Side-chain preferences of a minibinder against acyl carrier protein

The target was an acyl carrier protein from Gammaproteobacteria: MQSIEEKLQSIFSDYTEQDIELVANAQSLDEIGIDSLSIVEIIFDIEEAFDIKIPDESVLQKQGYSFSNYRDILTLVSDLVKQEHENV

The starting design was a 93-residue minibinder: SREERIRELRDEFEDLLERYLREQGIRVANFIVTYLVEMVEVVLEARARGEGVPEEIYRRMNRLRRRPVAPNFNSAHVDYIFEQMLRIARRLN

Co-folded model of the target and the binder:
Amino acid sequence: MQSIEEKLQSIFSDYTEQDIELVANAQSLDEIGIDSLSIVEIIFDIEEAFDIKIPDESVLQKQGYSFSNYRDILTLVSDLVKQEHENV
Amino acid sequence: SREERIRELRDEFEDLLERYLREQGIRVANFIVTYLVEMVEVVLEARARGEGVPEEIYRRMNRLRRRPVAPNFNSAHVDYIFEQMLRIARRLN
Repeated sequence: MQSIEEKLQSIFSDYTEQDIELVANAQSLDEIGIDSLSIVEIIFDIEEAFDIKIPDESVLQKQGYSFSNYRDILTLVSDLVKQEHENV
Repeated sequence: SREERIRELRDEFEDLLERYLREQGIRVANFIVTYLVEMVEVVLEARARGEGVPEEIYRRMNRLRRRPVAPNFNSAHVDYIFEQMLRIARRLN
């Protein structure tokens, strides 16, 4: 069974050629060559792969989340998936 | 210049898009607006090179049809928006 991190890394591998360590340590997505169109496609891929809905940026900021880099995205996705499992 | 004309048409599309969404009572995430505006820029750039609409644009529009980005956002809205992209791009003469 793939972990959340393994699934997320698989998704990002379609959008960047950078090593996993570079992806994980980048301060922003543009440092690894991910542009704004790719960010939206990644959001859609995440929503499909995990069967979740990513809230709008304003909701995320109110909840203390960010979509600025890989680690912030991993934290957000992990929490959202955990919430869905608790309601099942 | 060609670049200036593309920016003008991109801005016109953005204004049209924002007015349309407001008139329809549709609230989408800001990244959806950016996504659509950047797609029209891709279409305009392809047309500037003498090319047709890239296959990627059709794929992206179909993706928007399949998965609602807002509760009251449906395939008819996607179709209208796509038609407006094409109309804007035809003005790049």

The site centered on the target's helical stretch from Ser36 to Glu48 and the loops flanking it. There the nonpolar Leu37, Val40, Ile43 and Phe44 lay among the acidic Asp35, Glu41, Asp45, Glu47, Glu48 and Asp56. The binder faced this surface with its second and third helices and adjoining loops. All structures and binding effects were evaluated by computer modelling rather than measured. Each design was made from, and compared with, the best one up to that point, called the incumbent.

1. The mutation I32S replaced binder Ile32, a helix 2 residue that rested against target Phe44. Predicted binding was weaker, and the starting design remained the incumbent. The variant could not be placed reliably on the target, so its contacts were unknown. A small, polar serine probably could not cover the aromatic ring as isoleucine had.

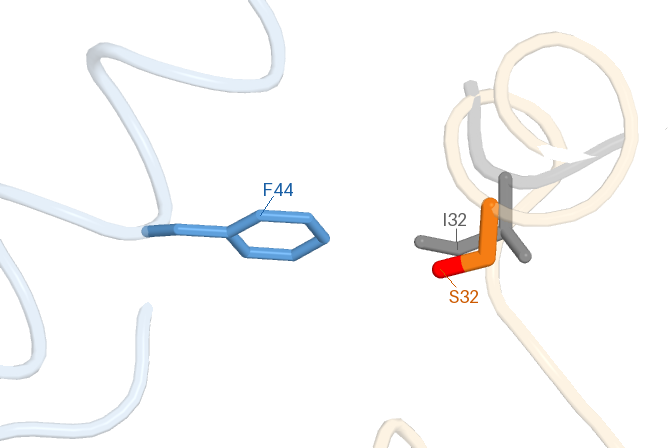
Close-up of I32S beside target Phe44, with the old side chain in gray, the new one in orange and the target in blue. These views use one predicted model apiece and draw its polar contacts as dashes; the text goes by what most predictions agree on, which may be fewer bonds.

2. In F31R, arginine replaced binder Phe31, which lay against target Val40 and Ile43 from near the start of helix 2. The mutation was computed to be favorable and was carried forward. Arg31 gave up Val40 but kept Ile43, packed against target Glu57, formed salt bridges with Glu47 and Glu57, and hydrogen-bonded to the backbone of Ile54 and Pro55. Arginine seemed to suit this border of the nonpolar patch, its hydrocarbon stem preserving some packing while its charged tip reached acids and backbone carbonyls.

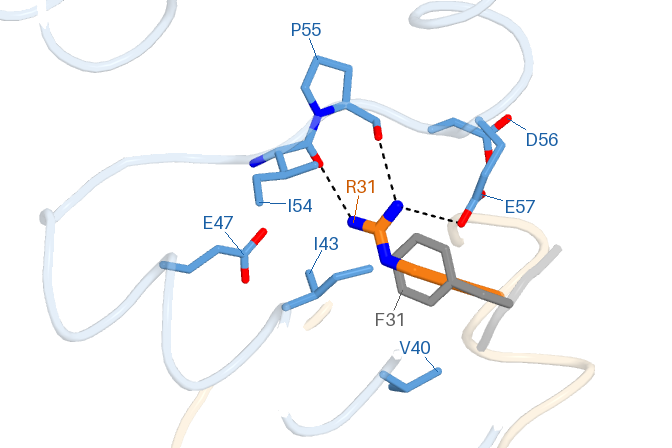
F31R among target residues including Ile43, Glu47, Ile54, Pro55 and Glu57.

3. R31E reversed the charge of binder Arg31, the partner of target Glu47, Glu57 and the nearby loop backbone. It was predicted to diminish binding greatly, and arginine was retained. No dependable bound arrangement emerged. A carboxylate would likely be repelled by the target's acids, and it could not donate hydrogen bonds to the backbone carbonyls.

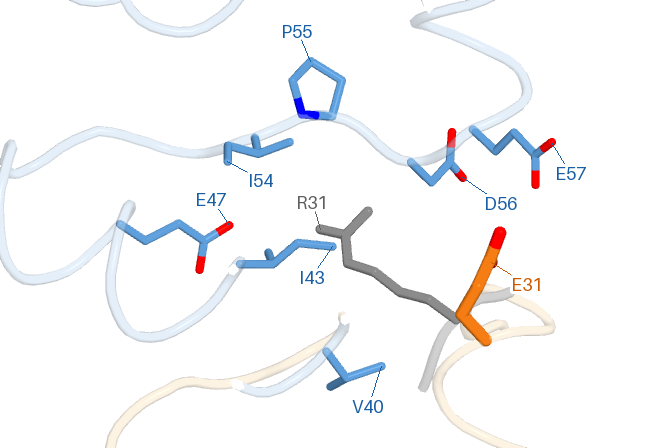
R31E with target Ile43, Glu47 and the loop from Ile54 to Glu57.

4. R31Y exchanged the same binder arginine, with its salt bridges and its hydrogen bonds to the target backbone, for tyrosine. Predicted binding was weaker than the incumbent's, and the mutation was dropped. Tyr31 touched target Val40 and Ile43, as phenylalanine had, but made none of arginine's polar contacts. Binder Tyr35 also lost its packing against target Glu41, and binder Pro68 its backbone hydrogen bond to target Lys53. Aromatic packing apparently could not substitute for a positive, hydrogen-bonding tip.

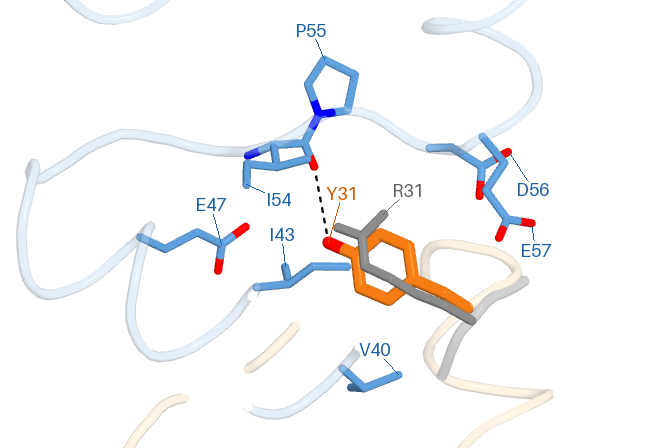
R31Y shown with target Val40, Ile43, Glu47 and the neighboring loop.

5. R19D reversed a charge on helix 1, where binder Arg19 had no persistent contact with the target. The mutation was computed to be about neutral and was not kept. Asp19 likewise made no lasting contact, although the backbone hydrogen bond from binder Pro68 to target Lys53 disappeared. The contrast with R31E suggested that the cost of an added acid depended on its closeness to the site.

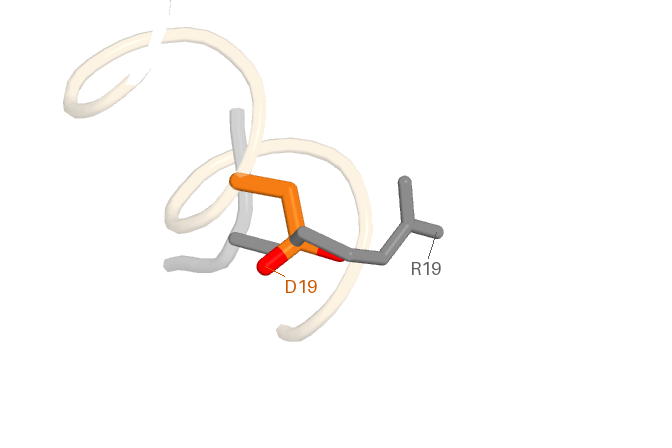
R19D on the binder, with no target residue near enough to be drawn.

6. R59K substituted lysine for binder Arg59, which formed a salt bridge from helix 3 to target Glu41. Predicted binding was essentially unchanged, and the incumbent stood. Lys59 did not engage the target consistently. The bridge thus appeared dispensable, perhaps because binder Arg60 and Arg63 also paired with Glu41.

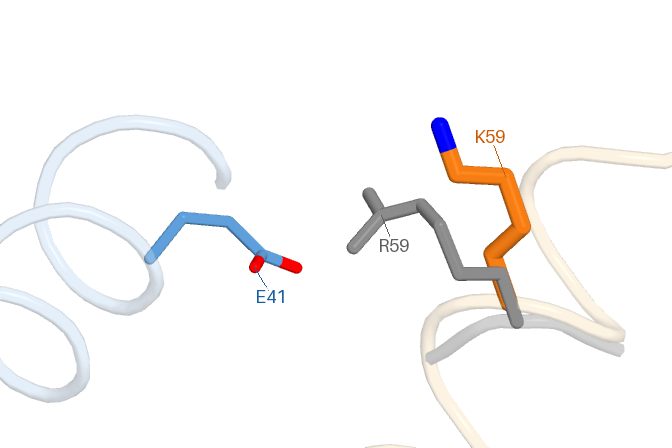
R59K next to target Glu41.

7. This design combined Y35N and R60F. Binder Tyr35, on helix 2, lay across target Leu37, Val40, Glu41 and Phe44 and hydrogen-bonded to Glu41, while binder Arg60, on helix 3, touched Leu37 and formed a salt bridge with Glu41. The pair was computed to be strongly unfavorable and was discarded. The modelled complex was too uncertain to assign contacts. Loss of the central ring, of the positive charge or of both could have been responsible.

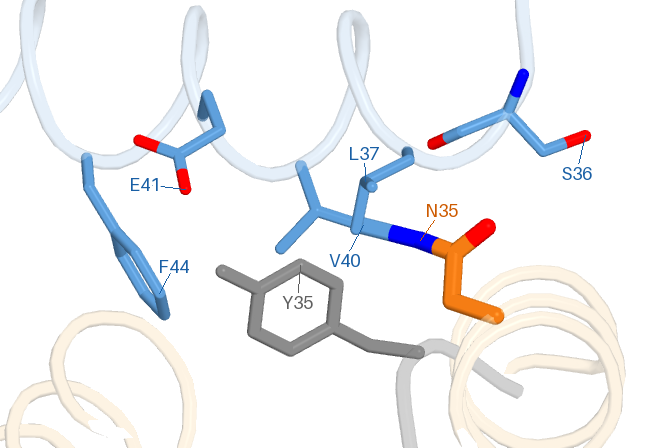
Y35N facing target Ser36, Leu37, Val40, Glu41 and Phe44.

8. Y35V changed only binder Tyr35, removing the ring that spanned the target helix from Leu37 to Phe44. Predicted binding was much weaker, so tyrosine stayed. No reliable binding geometry was obtained. Valine, although nonpolar, was probably too short to cover this surface, and its branching near the backbone may also have suited the helix poorly.

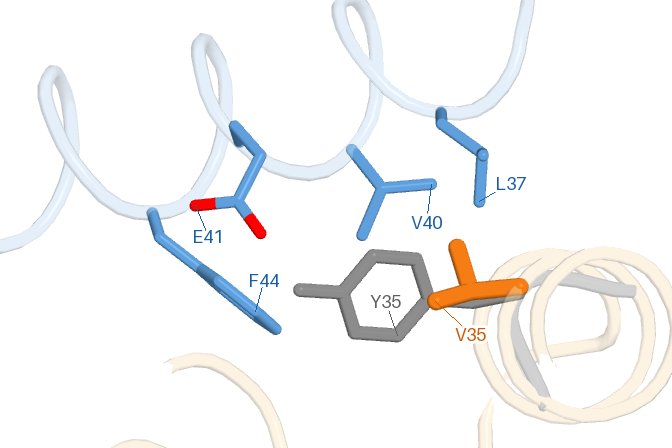
Y35V laid onto the earlier design's pose, with target Leu37, Val40, Glu41 and Phe44.

9. In L64S, serine took the place of binder Leu64, which met target Phe44 from helix 3. The mutation was predicted to diminish binding sharply and was not adopted. The variant's position on the target was left unresolved. As with I32S, the likely cause was the withdrawal of nonpolar surface from around Phe44.

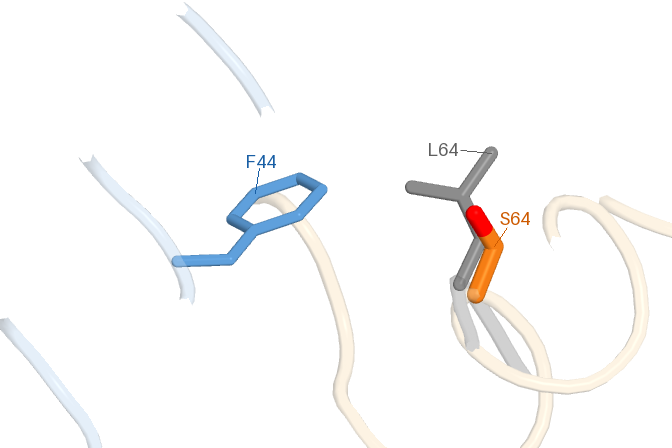
L64S superimposed on the earlier design's pose, beside target Phe44.

10. Y35F and P68Q were introduced together. Binder Tyr35 had packed along the target helix and hydrogen-bonded to its Glu41, and binder Pro68, in the loop after helix 3, had made a backbone hydrogen bond to target Lys53. Predicted binding was stronger, and both mutations entered the incumbent. Phe35 still covered target Leu37, Val40, Glu41 and Phe44 without the hydrogen bond, whereas Gln68 had no stable partner on the target. Binder Arg67 gained contact with Phe44 as binder Val69 lost it. The ring at position 35 seemed to matter more than the hydroxyl, but neither mutation could be credited alone.

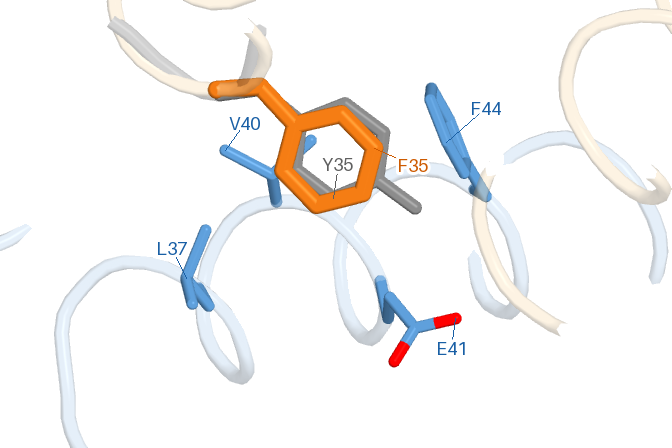
Y35F against target Leu37, Val40, Glu41 and Phe44.

11. R31K was paired with R63Y. In the incumbent, binder Arg31 contacted target Ile43, Glu47 and the backbone of Ile54 and Pro55, while binder Arg63, on helix 3, leaned on target Phe44 and formed salt bridges with Glu41, Asp45 and Glu48. The combination was computed to be highly unfavorable, and both arginines were retained. No trustworthy complex was predicted. Lysine offers fewer hydrogen-bond donors than arginine and tyrosine lacks the charge, so either change might have contributed.

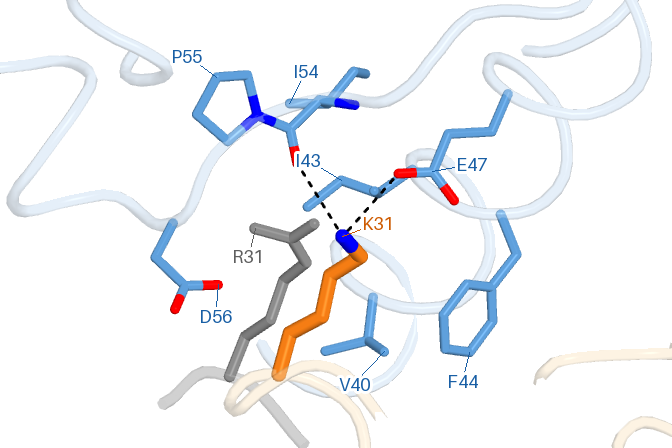
R31K with target residues including Ile43, Glu47, Ile54 and Pro55.

12. V42R lengthened binder residue 42 on helix 2, where valine only grazed target Leu37. The mutation was predicted to boost binding, and this design became the incumbent. Arg42 packed against Leu37 and formed a salt bridge with target Asp35, which also paired with binder Arg60. Engaging this acid apparently outweighed the accompanying changes: binder Glu56 came near the like-charged Asp35, binder Arg59 lost its bridge to target Glu41, and binder Phe35 and Arg63 no longer touched target Phe44.

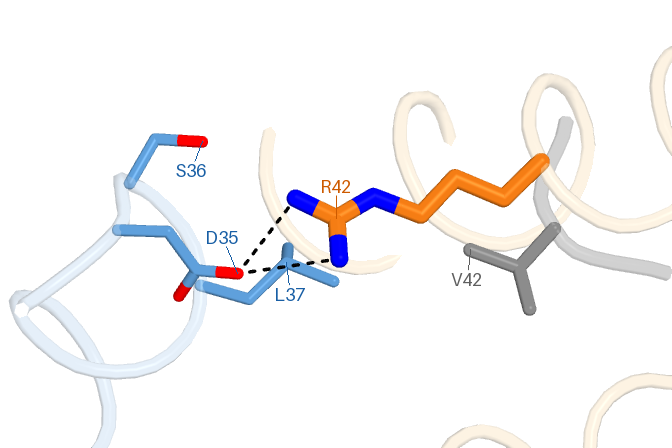
V42R near target Asp35, Ser36 and Leu37.

13. R67T shortened binder Arg67, a loop residue that by then lay against target Phe44 and formed a salt bridge with Asp45. Predicted binding was stronger, and the mutation was carried forward. Thr67 kept the Phe44 contact without the bridge. Binder Phe35 and Arg63 returned to Phe44 and binder Arg59 to target Glu41, while Arg63 lost its own bridge to Glu41 and binder Arg31 a recently gained contact with target Val40. The smaller residue may have left its neighbors room to settle around Phe44.

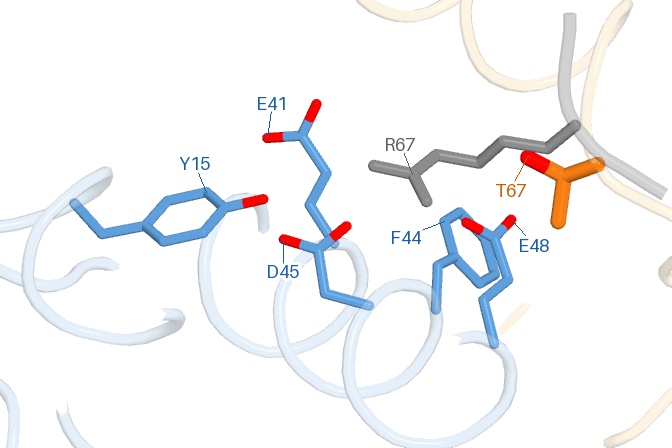
R67T with target Tyr15, Glu41, Phe44, Asp45 and Glu48.

14. I32L replaced binder Ile32, still in contact with target Phe44, with its isomer. The change was computed to be unfavorable, leaving the incumbent in place. Leu32 also touched Phe44, binder Arg31 gained contacts with target Val40 and Phe44, and binder Arg63 hydrogen-bonded to target Tyr15. However, binder Phe35 and Arg63 lost Phe44, and binder Arg59 lost target Glu41. Taken with I32S, this suggested that shape mattered here as well as nonpolar character.

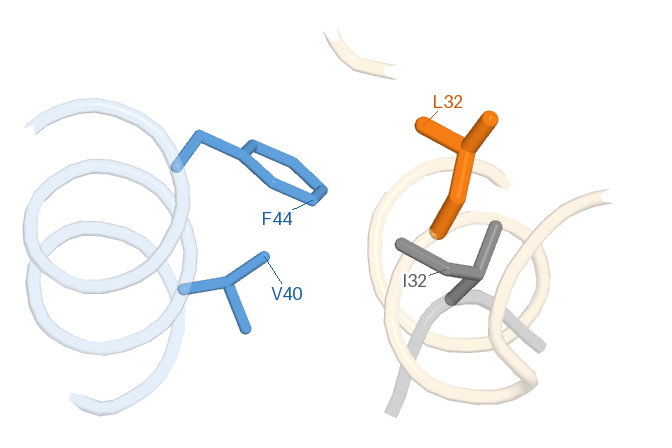
I32L beside target Val40 and Phe44.

15. R63G removed the side chain of binder Arg63, which rested on target Phe44 and formed salt bridges with Asp45 and Glu48. Predicted binding was far weaker, and the mutation was rejected. The variant had no well-defined placement on the target. Glycine could supply neither packing nor charge, and its flexibility may also have destabilized helix 3.

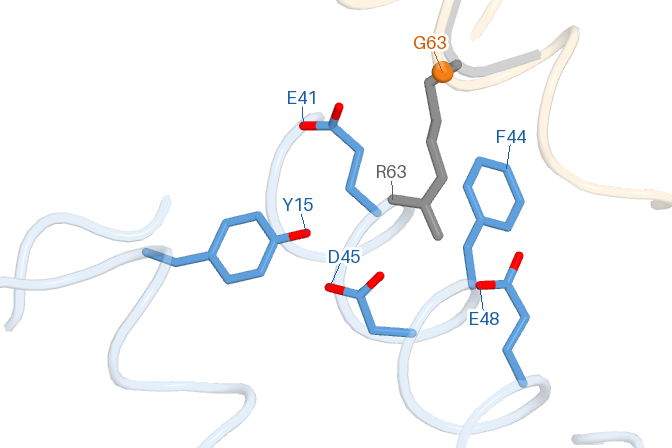
R63G overlaid on the earlier design's pose, with target Tyr15, Glu41, Phe44, Asp45 and Glu48.

16. F35M put methionine in place of binder Phe35, whose ring covered target Leu37, Val40, Glu41 and Phe44. It was predicted to diminish binding, and phenylalanine was kept. Met35 reached only Leu37 and Val40, while binder Arg60 traded its packing against Glu41 for a hydrogen bond to the Leu37 backbone. A narrow, flexible chain seemed less able than a flat ring to span this surface, consistent with the result for valine.

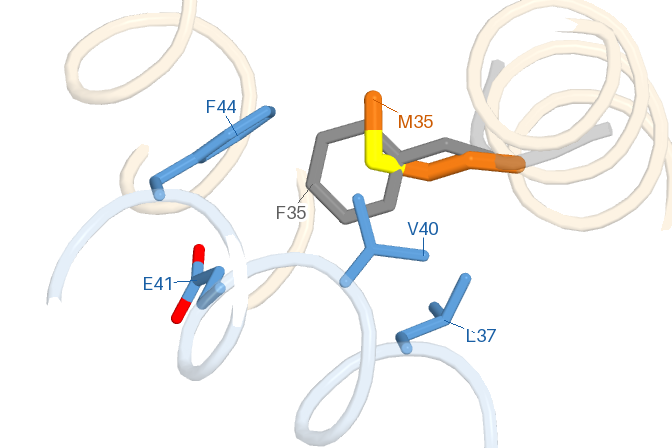
F35M opposite target Leu37, Val40, Glu41 and Phe44.

17. L64W enlarged binder Leu64, the helix 3 neighbor of target Phe44, to tryptophan. The mutation was computed to be strongly unfavorable and was not retained. Trp64 still touched Phe44, but binder Phe35 and Arg63 no longer did. Arg63 instead engaged target Tyr15 and Glu41, and binder Arg59 lost its bridge to Glu41. The bulky indole probably crowded the packing around Phe44, although the contacts alone did not explain why the penalty exceeded that of the similar rearrangement in I32L.

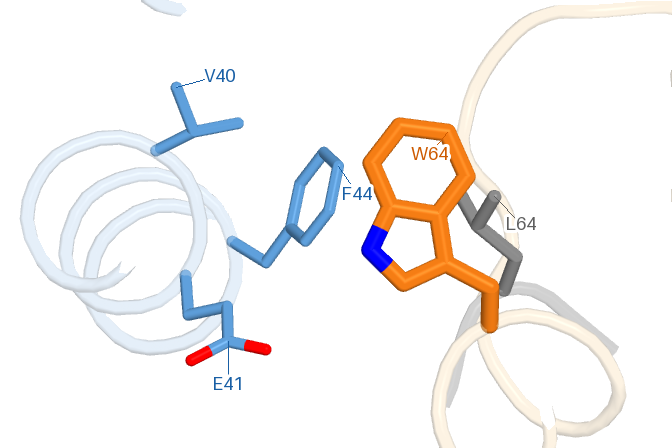
L64W with target Val40, Glu41 and Phe44.

The best design overall was design 13, which carried F31R, Y35F, V42R, R67T and P68Q. Its predicted binding was far stronger than that of the starting design, and its interface was modelled with confidence.

Its sequence was: SREERIRELRDEFEDLLERYLREQGIRVANRIVTFLVEMVERVLEARARGEGVPEEIYRRMNRLRRTQVAPNFNSAHVDYIFEQMLRIARRLN

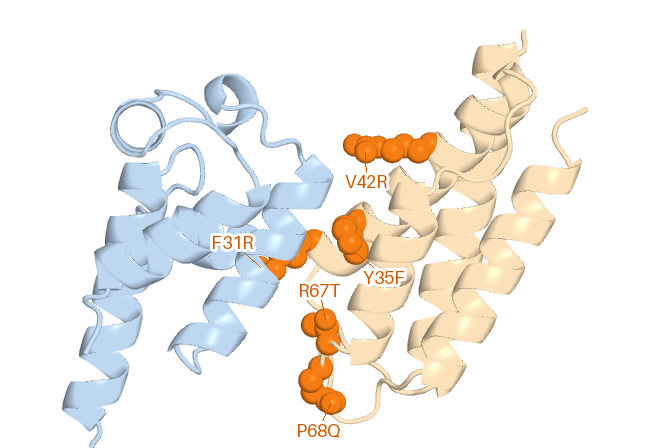
The whole final complex, with the target in pale blue, the binder in pale orange and the side chains that differ from the start as orange spheres.

Taken together, the predictions favored a closely fitted nonpolar center. Binder position 35 called for an aromatic ring across target Leu37, Val40, Glu41 and Phe44, and phenylalanine sufficed. Around Phe44, the preferred binder residues were isoleucine at 32 and leucine at 64, with a compact threonine favored over arginine at 67.

Around this center, the predictions favored arginines that combined packing with charge pairing. Binder Arg31 met target Ile43, Glu47 and the loop backbone, binder Arg42 met target Leu37 and Asp35, and binder Arg63 met target Phe44, Asp45 and Glu48. Binder Arg60 bridged target Asp35 and Glu41 but was never varied alone. Not every salt bridge appeared necessary, since those at binder positions 59 and 67 were given up without predicted cost. The binder changes to avoid, by these predictions, were an acid or an aromatic ring at 31, serine or even leucine at 32, loss of the ring at 35, removal of the side chain at 63, and either a small polar or a very bulky residue at 64.